The target was a PadR family transcriptional regulator from Erysipelotrichaceae.

Target sequence: MAITVSGSLMDLCVLSLAAREDLYGYKLTQQMKELFDISESSLYPVLRRLTKAGLLKTYDLPHDGRMRRYYALTDSGFDALSEYREEWESFAKKINYLVEMDVERVQRRLGQ

Starting antibody Fv, with heavy (HC) and light (LC) chains each numbered sequentially: VH: QVQLVQSGAEVKKPGASVKVSCKASGYNIYYHRMNWVRQAPGQGLEWMGLISPLFGSINYAQKLQGRVTMTTDTSTSTAYMELRSLRSDDTAVYYCARMRGESPDDYWGQGTLVTVSS VL: DIQMTQSPSSLSASVGDRVTITCKASQNIITNLGWYQQKPGKAPKRLIYSADKLDSGVPSRFSGSGSGTEFTLTISNLQPEDFATYYCQQYFTTPYTFGQGTKLEIK

Folding the sequences together gives this model.
């Protein structure tokens, strides 16, 4: 099974994108798909949940005769993002420690 | 503008309990972990534990497990640390602190002296 | 628990000196280490996080280095306001233990 982006890591990714600029749902989905093998159907529940939690807010603007729904990071969203980043950086350091331990030994074994 | 203001000094007898408050302003305490650190007179710093309301987690130093309770009240923007069954070696200044290991800047309360004497 | 051992326990130095304080962890803590300054009657103040990153407003004469188990705090061009007690703290795993402290005194 491939390593996937889900749960709290998905929250971190979505909040991080929204922190850079307000994004409508299709654009946010495109940016996530450029980095990860994910579906549009996995992102909509995240956007809905984060909006219900008050971490994102929405507004609609007209574009080419249709309304686009934009997602913007709230003040609470910035606070939450800060704590998600702390958790990720701590977690990633530990994972990297494990996977990089004994790299020389592993490389020698694979070179046989 | 982040500020942590602690409750005043307390004098307690052995066996009593103390509950130190830490009122936060300039941010929402729900989204940030709060650490508690104490310092006995003339001694170094001792980490007591932390609480993360956002993630619903609490960690206590093992030596204090069973005697300490850390809570938050988001509606009053206040963190609490309660230490029970006090002993004379619990005499210390108690600090609350917002610490972030992977981001700049920590914030500390002014400290609360708790004196335990018979 | 991870033991954090600082050396020296105290030192005397003059304004303008360069001083180095070391901190040894009993196990690998990667770079999960902070350096704190404390003056008498005051709360500690963090100077360095993640072993080598300065907190906001901390003068560049402070620097940190190290990873794994050995870490150093270096203070160049020592100033009168730098005379204090310094602590390292690991935050790799709970309890987030402090070193015993290093008192830096004016000569």

No binder described here was made or assayed, and all structures and binding effects are predictions.

## Variant 1

The LC N32D variant was predicted to bind about as well as the starting design, which remained the incumbent. In CDR-L1, a hydrogen bond to target Lys93 became a salt bridge. The added charge may have gained little over an already suitable polar partner.

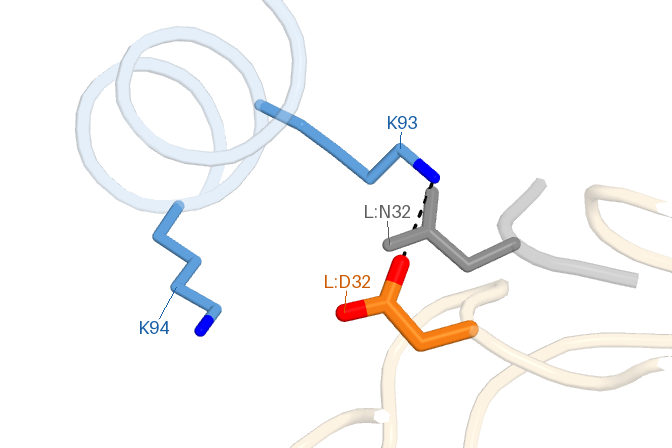
LC N32D near target Lys93 and Lys94, with the old side chain gray, the new one orange and target residues blue. These views use one predicted model apiece and draw its polar contacts as dashes; the discussion ignores those that don't recur across predictions.

## Variant 2

Carrying HC R33N/L54F/E102K and LC I30R, the modelled complex appeared far less stable than the incumbent, and no reliable pose emerged. HC Arg33 had formed salt bridges with target Glu83 and Glu87, and HC Leu54 had packed against target Ala80 and Glu83. HC Glu102 and LC Ile30 had both contacted target Lys93, so making them cationic may have caused repulsion, although no edit was isolated.

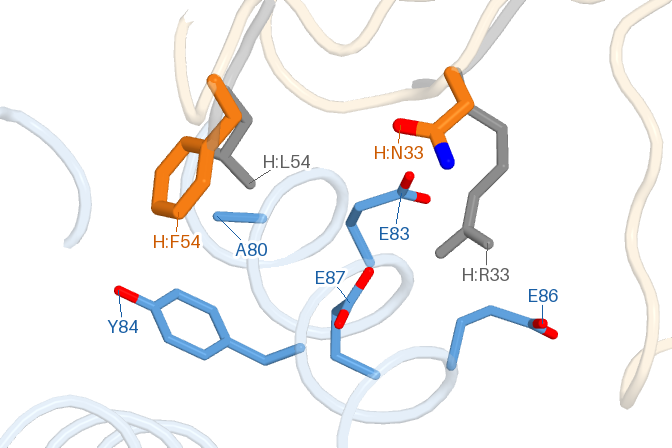
HC R33N/L54F laid onto the earlier pose, near target Ala80, Glu83, Tyr84, Glu86 and Glu87.

## Variant 3

Under HC N28F, interaction with the target was predicted to be strongly disfavoured. The CDR-H1 asparagine had only grazed target Asp79, and the variant could not be placed with confidence. So slight a contact did not explain the loss.

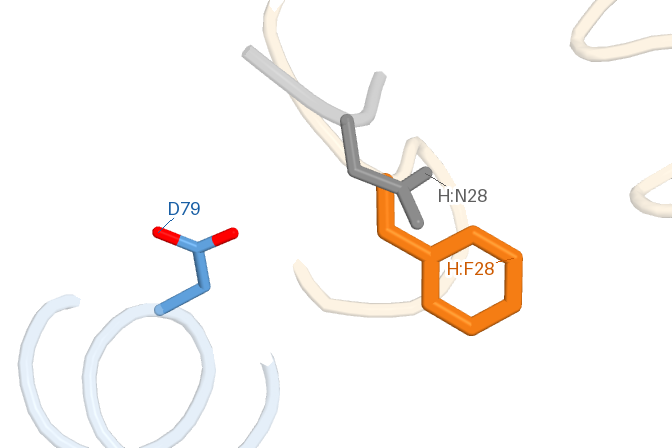
HC N28F near target Asp79.

## Variant 4

With LC F92Y, the predicted association seemed to hold, and the incumbent stayed. Both aromatic residues at this CDR-L3 position packed against target Lys94 and made a backbone hydrogen bond to it, suggesting that the hydroxyl added little.

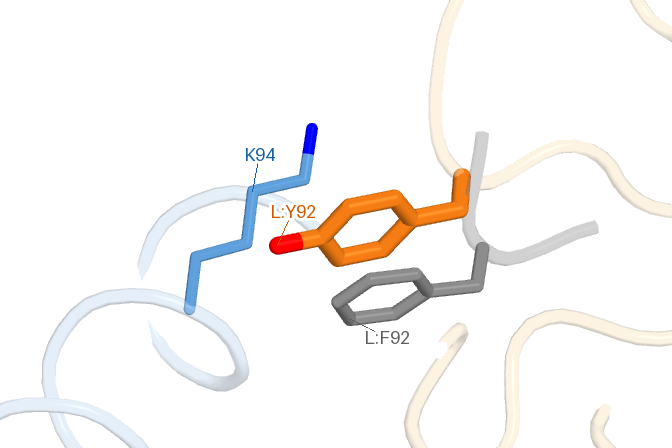
LC F92Y near target Lys94.

## Variant 5

LC T31Y sharply lowered predicted affinity. The CDR-L1 threonine had hydrogen-bonded to target Lys93, whereas the variant had no dependable pose. A short hydroxyl side chain may have suited this site better than a bulky ring.

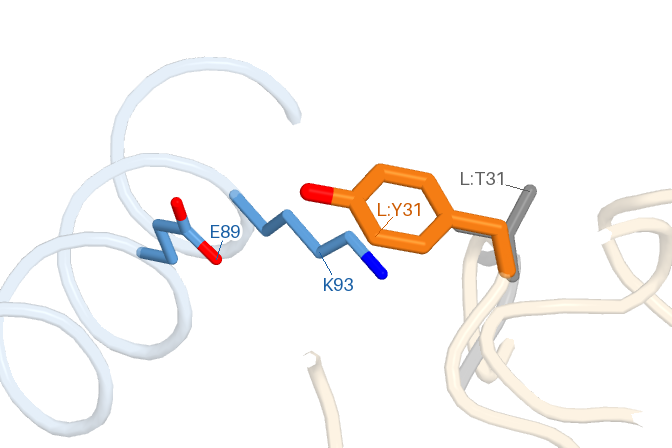
LC T31Y laid onto the earlier pose, near target Glu89 and Lys93.

## Variant 6

Predicted affinity improved after HC E102Y, and this variant became the incumbent. The CDR-H3 glutamate had formed a salt bridge with target Lys93 but lay close to the like charge of target Glu89. Tyrosine kept the backbone hydrogen bond to target Glu86 and packed along the helix against Glu86, Glu89, Ser90 and Lys93. Broader packing and relief of repulsion plausibly outweighed the loss of the salt bridge and of hydrogen bonds from HC Ser103, LC Thr31 and LC Asn32.

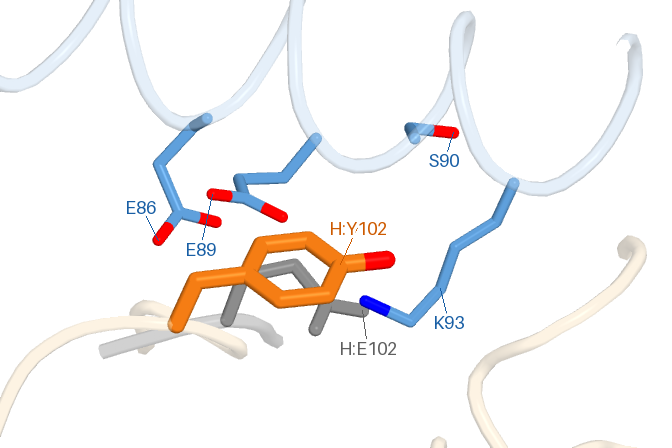
HC E102Y near target Glu86, Glu89, Ser90 and Lys93.

## Variant 7

The HC Y102D/LC T94S variant was predicted to bind far more weakly than the incumbent and yielded no trustworthy pose. Aspartate removed the ring and restored negative charge at a site beside target Glu86 and Glu89. This seemed the likelier cause, since LC Thr94 had no steady target contact, but the edits were not separated.

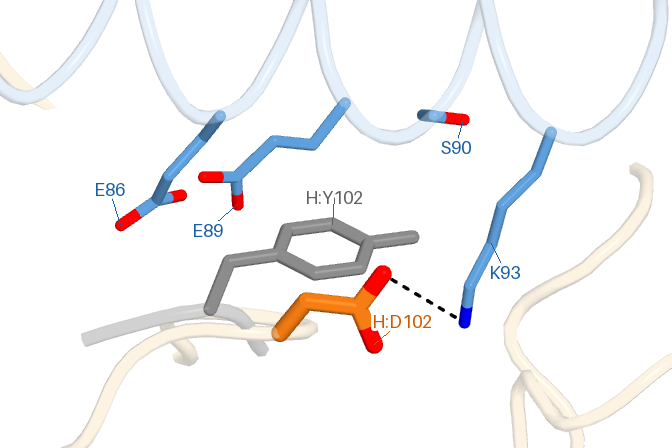
HC Y102D near target Glu86, Glu89, Ser90 and Lys93.

## Variant 8

Carrying HC F55Y, the modelled complex appeared much less stable, and its pose was uncertain. The CDR-H2 phenylalanine had packed against target Glu83, Tyr84 and Glu87. The site may have lacked room for a hydroxyl, or buried it without a partner.

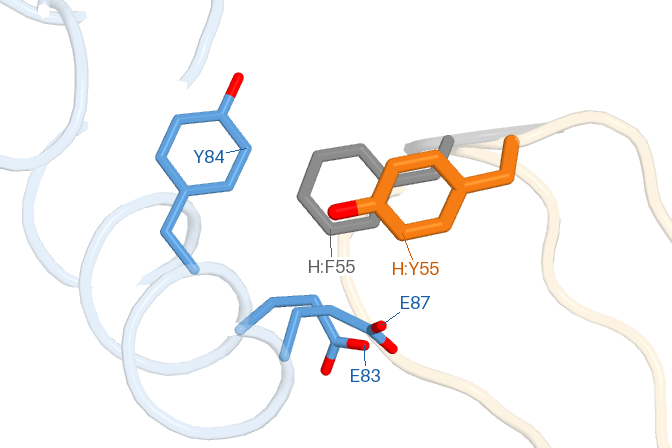
HC F55Y near target Glu83, Tyr84 and Glu87.

## Variant 9

Under HC G101H, interaction was predicted to be favoured, and the edit was carried forward. Glycine and histidine made the same backbone hydrogen bond to target Glu86, so the contacts did not account for the gain. Replacing glycine may have stiffened CDR-H3.

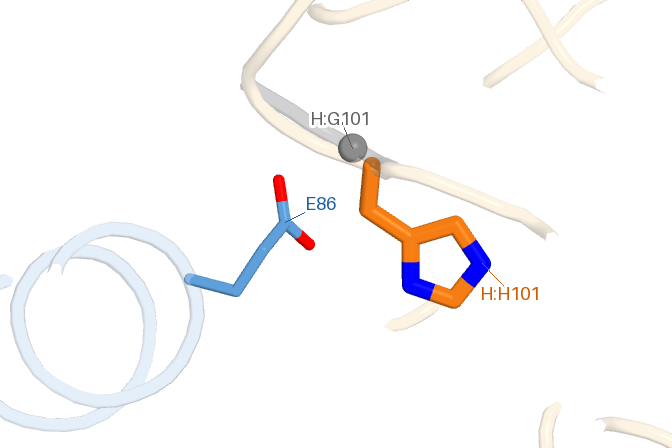
HC G101H near target Glu86.

## Variant 10

With LC N32D/F92W, the predicted association improved, giving a new incumbent. LC Asn32, which by then only packed against target Lys93, gave way to an aspartate that formed a salt bridge with it. Tryptophan retained the phenylalanine's packing against target Lys94 and Tyr97 and its backbone hydrogen bond to Lys94, and also reached Lys93. LC Thr31 regained its hydrogen bond to that lysine.

A larger ring could plausibly cover more of the lysines' aliphatic stems. LC N32D alone had been neutral, but in an earlier background, so the gain could not be assigned to either edit.

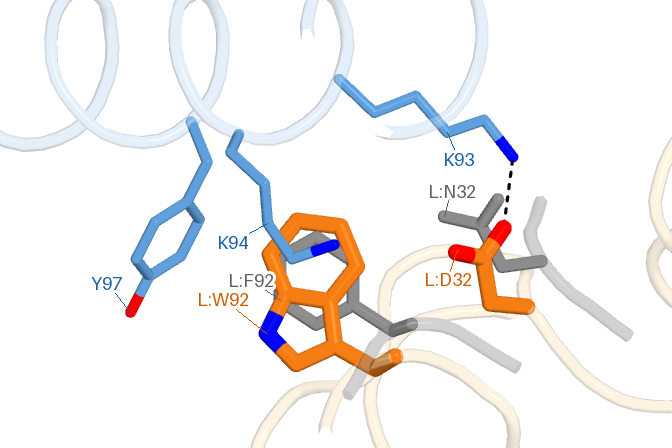
LC N32D/F92W near target Lys93, Lys94 and Tyr97.

## Variant 11

LC I30N left predicted affinity about unchanged and was not retained. Isoleucine had packed against target Tyr97, whereas asparagine merely brushed target Lys93. That hydrophobic contact appeared dispensable, perhaps because LC Trp92 also covered Tyr97.

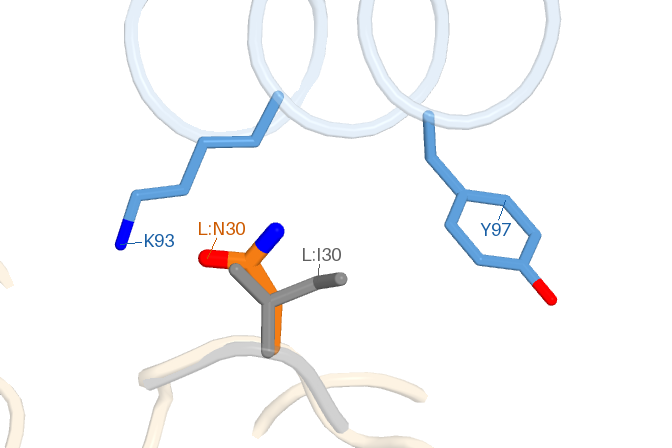
LC I30N near target Lys93 and Tyr97.

## Variant 12

Predicted affinity was reduced after the reversion HC Y102E. Glutamate recovered the salt bridge with target Lys93, but lost packing against target Ser90 and Lys93 and again lay near target Glu89. This supported the inference that a neutral ring suited this mixed-charge surface better than an acid.

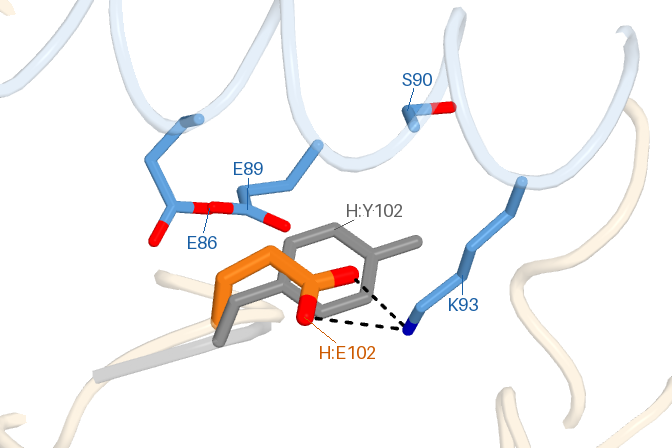
HC Y102E near target Glu86, Glu89, Ser90 and Lys93.

## Variant 13

The HC S52V/I58T and LC T93S/T94S variant was predicted to bind more tightly than the incumbent and replaced it. HC position 52 grazed target Glu83 both before and after, LC position 93 lost a marginal contact with target Lys94, and the other two made no steady contact.

Elsewhere, HC Arg33 gained packing against target Glu86, and HC Arg100 against target Ser82 and Glu83, while HC Arg33 lost a backbone hydrogen bond to Glu83 and HC Leu54 lost packing against target Tyr84. The benefit was probably indirect and could not be traced to one edit.

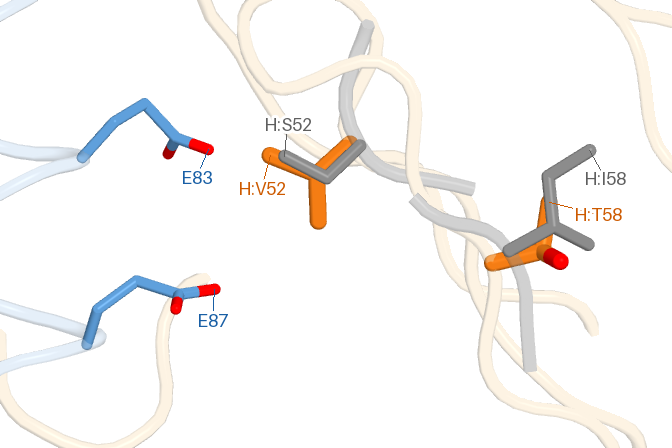
HC S52V/I58T near target Glu83 and Glu87.

## Variant 14

Carrying HC R33Y/H101R and LC T31Y/W92E, the modelled complex appeared far less stable. HC Tyr33 packed against target Glu83 and hydrogen-bonded to Glu87, but gave up the salt bridges to both, and HC Arg100 also lost its bridge to Glu83. LC Glu92 surrendered the tryptophan's packing and backbone hydrogen bond, only skimming target Lys93 and Lys94.

HC Arg101 formed salt bridges with target Glu86 and Glu87, and LC Tyr31 traded the hydrogen bond to target Lys93 for one to Glu89 while packing against Lys93. These new contacts apparently did not offset the combined losses.

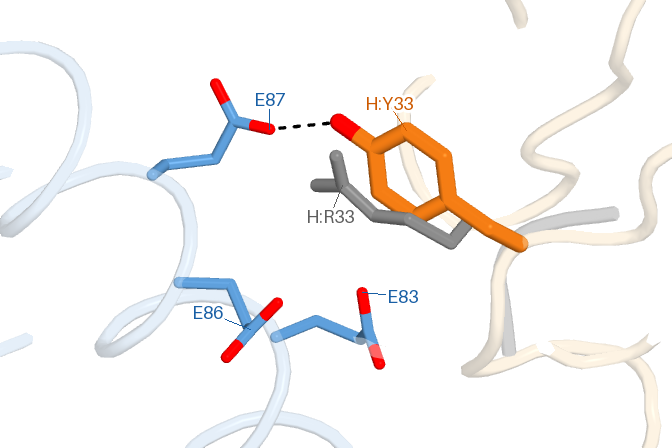
HC R33Y near target Glu83, Glu86 and Glu87.

## Variant 15

Under HC H32R/F55E/Y102F and LC Y96V, interaction was predicted to be strongly disfavoured. HC Arg32 kept the histidine's packing against target Asp79, adding a salt bridge to it and a hydrogen bond to target Ser82. HC Phe102 preserved the tyrosine's contacts, and LC position 96 had no steady contact in either form.

HC Glu55, however, replaced aromatic packing with a like charge near target Glu87, and neighbouring HC Leu54 lost its packing against target Ala80 and Glu83. HC F55E was therefore the most plausible cause, though it was not tested alone.

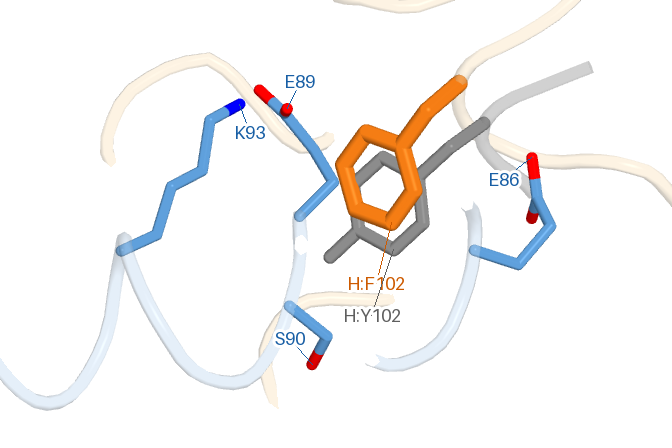
HC Y102F near target Glu86, Glu89, Ser90 and Lys93.

## Variant 16

With HC S57D, the predicted association deteriorated. The CDR-H2 serine had made no steady target contact, but aspartate brought negative charge near target Glu87, suggesting repulsion even from outside the packed interface.

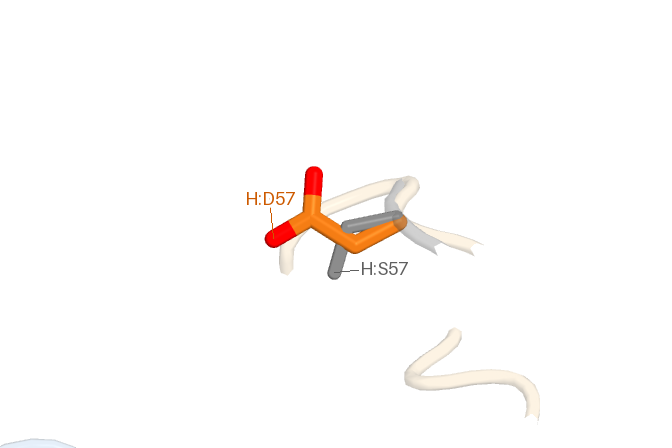
Close-up of HC S57D, with no target residue near enough to be drawn.

## Overall best design

Variant 13 was the best overall, with a confidently modelled interface and far stronger predicted binding than the starting design. It carried HC S52V/I58T/G101H/E102Y and LC N32D/F92W/T93S/T94S.

Final sequence: VH: QVQLVQSGAEVKKPGASVKVSCKASGYNIYYHRMNWVRQAPGQGLEWMGLIVPLFGSTNYAQKLQGRVTMTTDTSTSTAYMELRSLRSDDTAVYYCARMRHYSPDDYWGQGTLVTVSS VL: DIQMTQSPSSLSASVGDRVTITCKASQNIITDLGWYQQKPGKAPKRLIYSADKLDSGVPSRFSGSGSGTEFTLTISNLQPEDFATYYCQQYWSSPYTFGQGTKLEIK

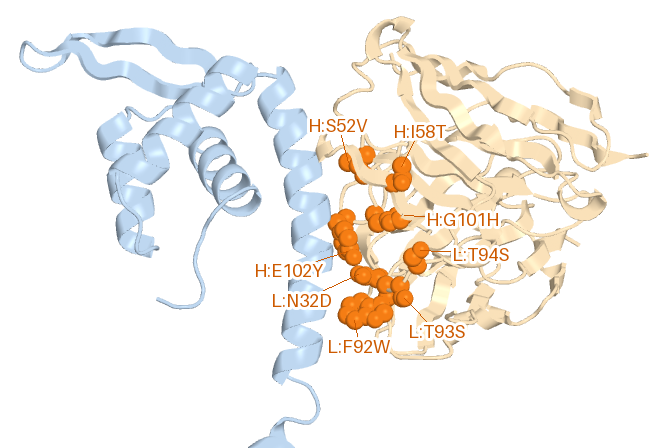
The final complex, with the target pale blue, the binder pale orange and side chains that differ from the start as orange spheres.

## What the predictions favoured

The predictions favoured a binder matched to the changing charge along the target's helical surface. At the acidic end, HC Arg33 paired with target Glu83 and Glu87, and HC Arg100 with Glu83. Packing came from HC Tyr31 against target Leu55, Ser76, Asp79 and Ala80, from HC His32 against Asp79, and from HC Leu54 and Phe55 around Glu83.

In the middle, HC positions 101 and 102 held target Glu86 through their backbones, with histidine preferred to glycine at 101 and tyrosine to glutamate at 102. At the basic end, the favoured combination was a small hydrogen-bonding residue at LC 31 and an acid at LC 32, both facing target Lys93, with a large aromatic at LC 92 across target Lys93, Lys94 and Tyr97.

The predictions argued against acids near target Glu87 or Glu89, even a hydroxyl added to HC Phe55, and bulky rings at HC 28 or LC 31. Replacements of HC Arg33 also fared poorly, though only tested alongside other edits. New salt bridges did not by themselves ensure better predicted binding, particularly when they came at the cost of aromatic packing.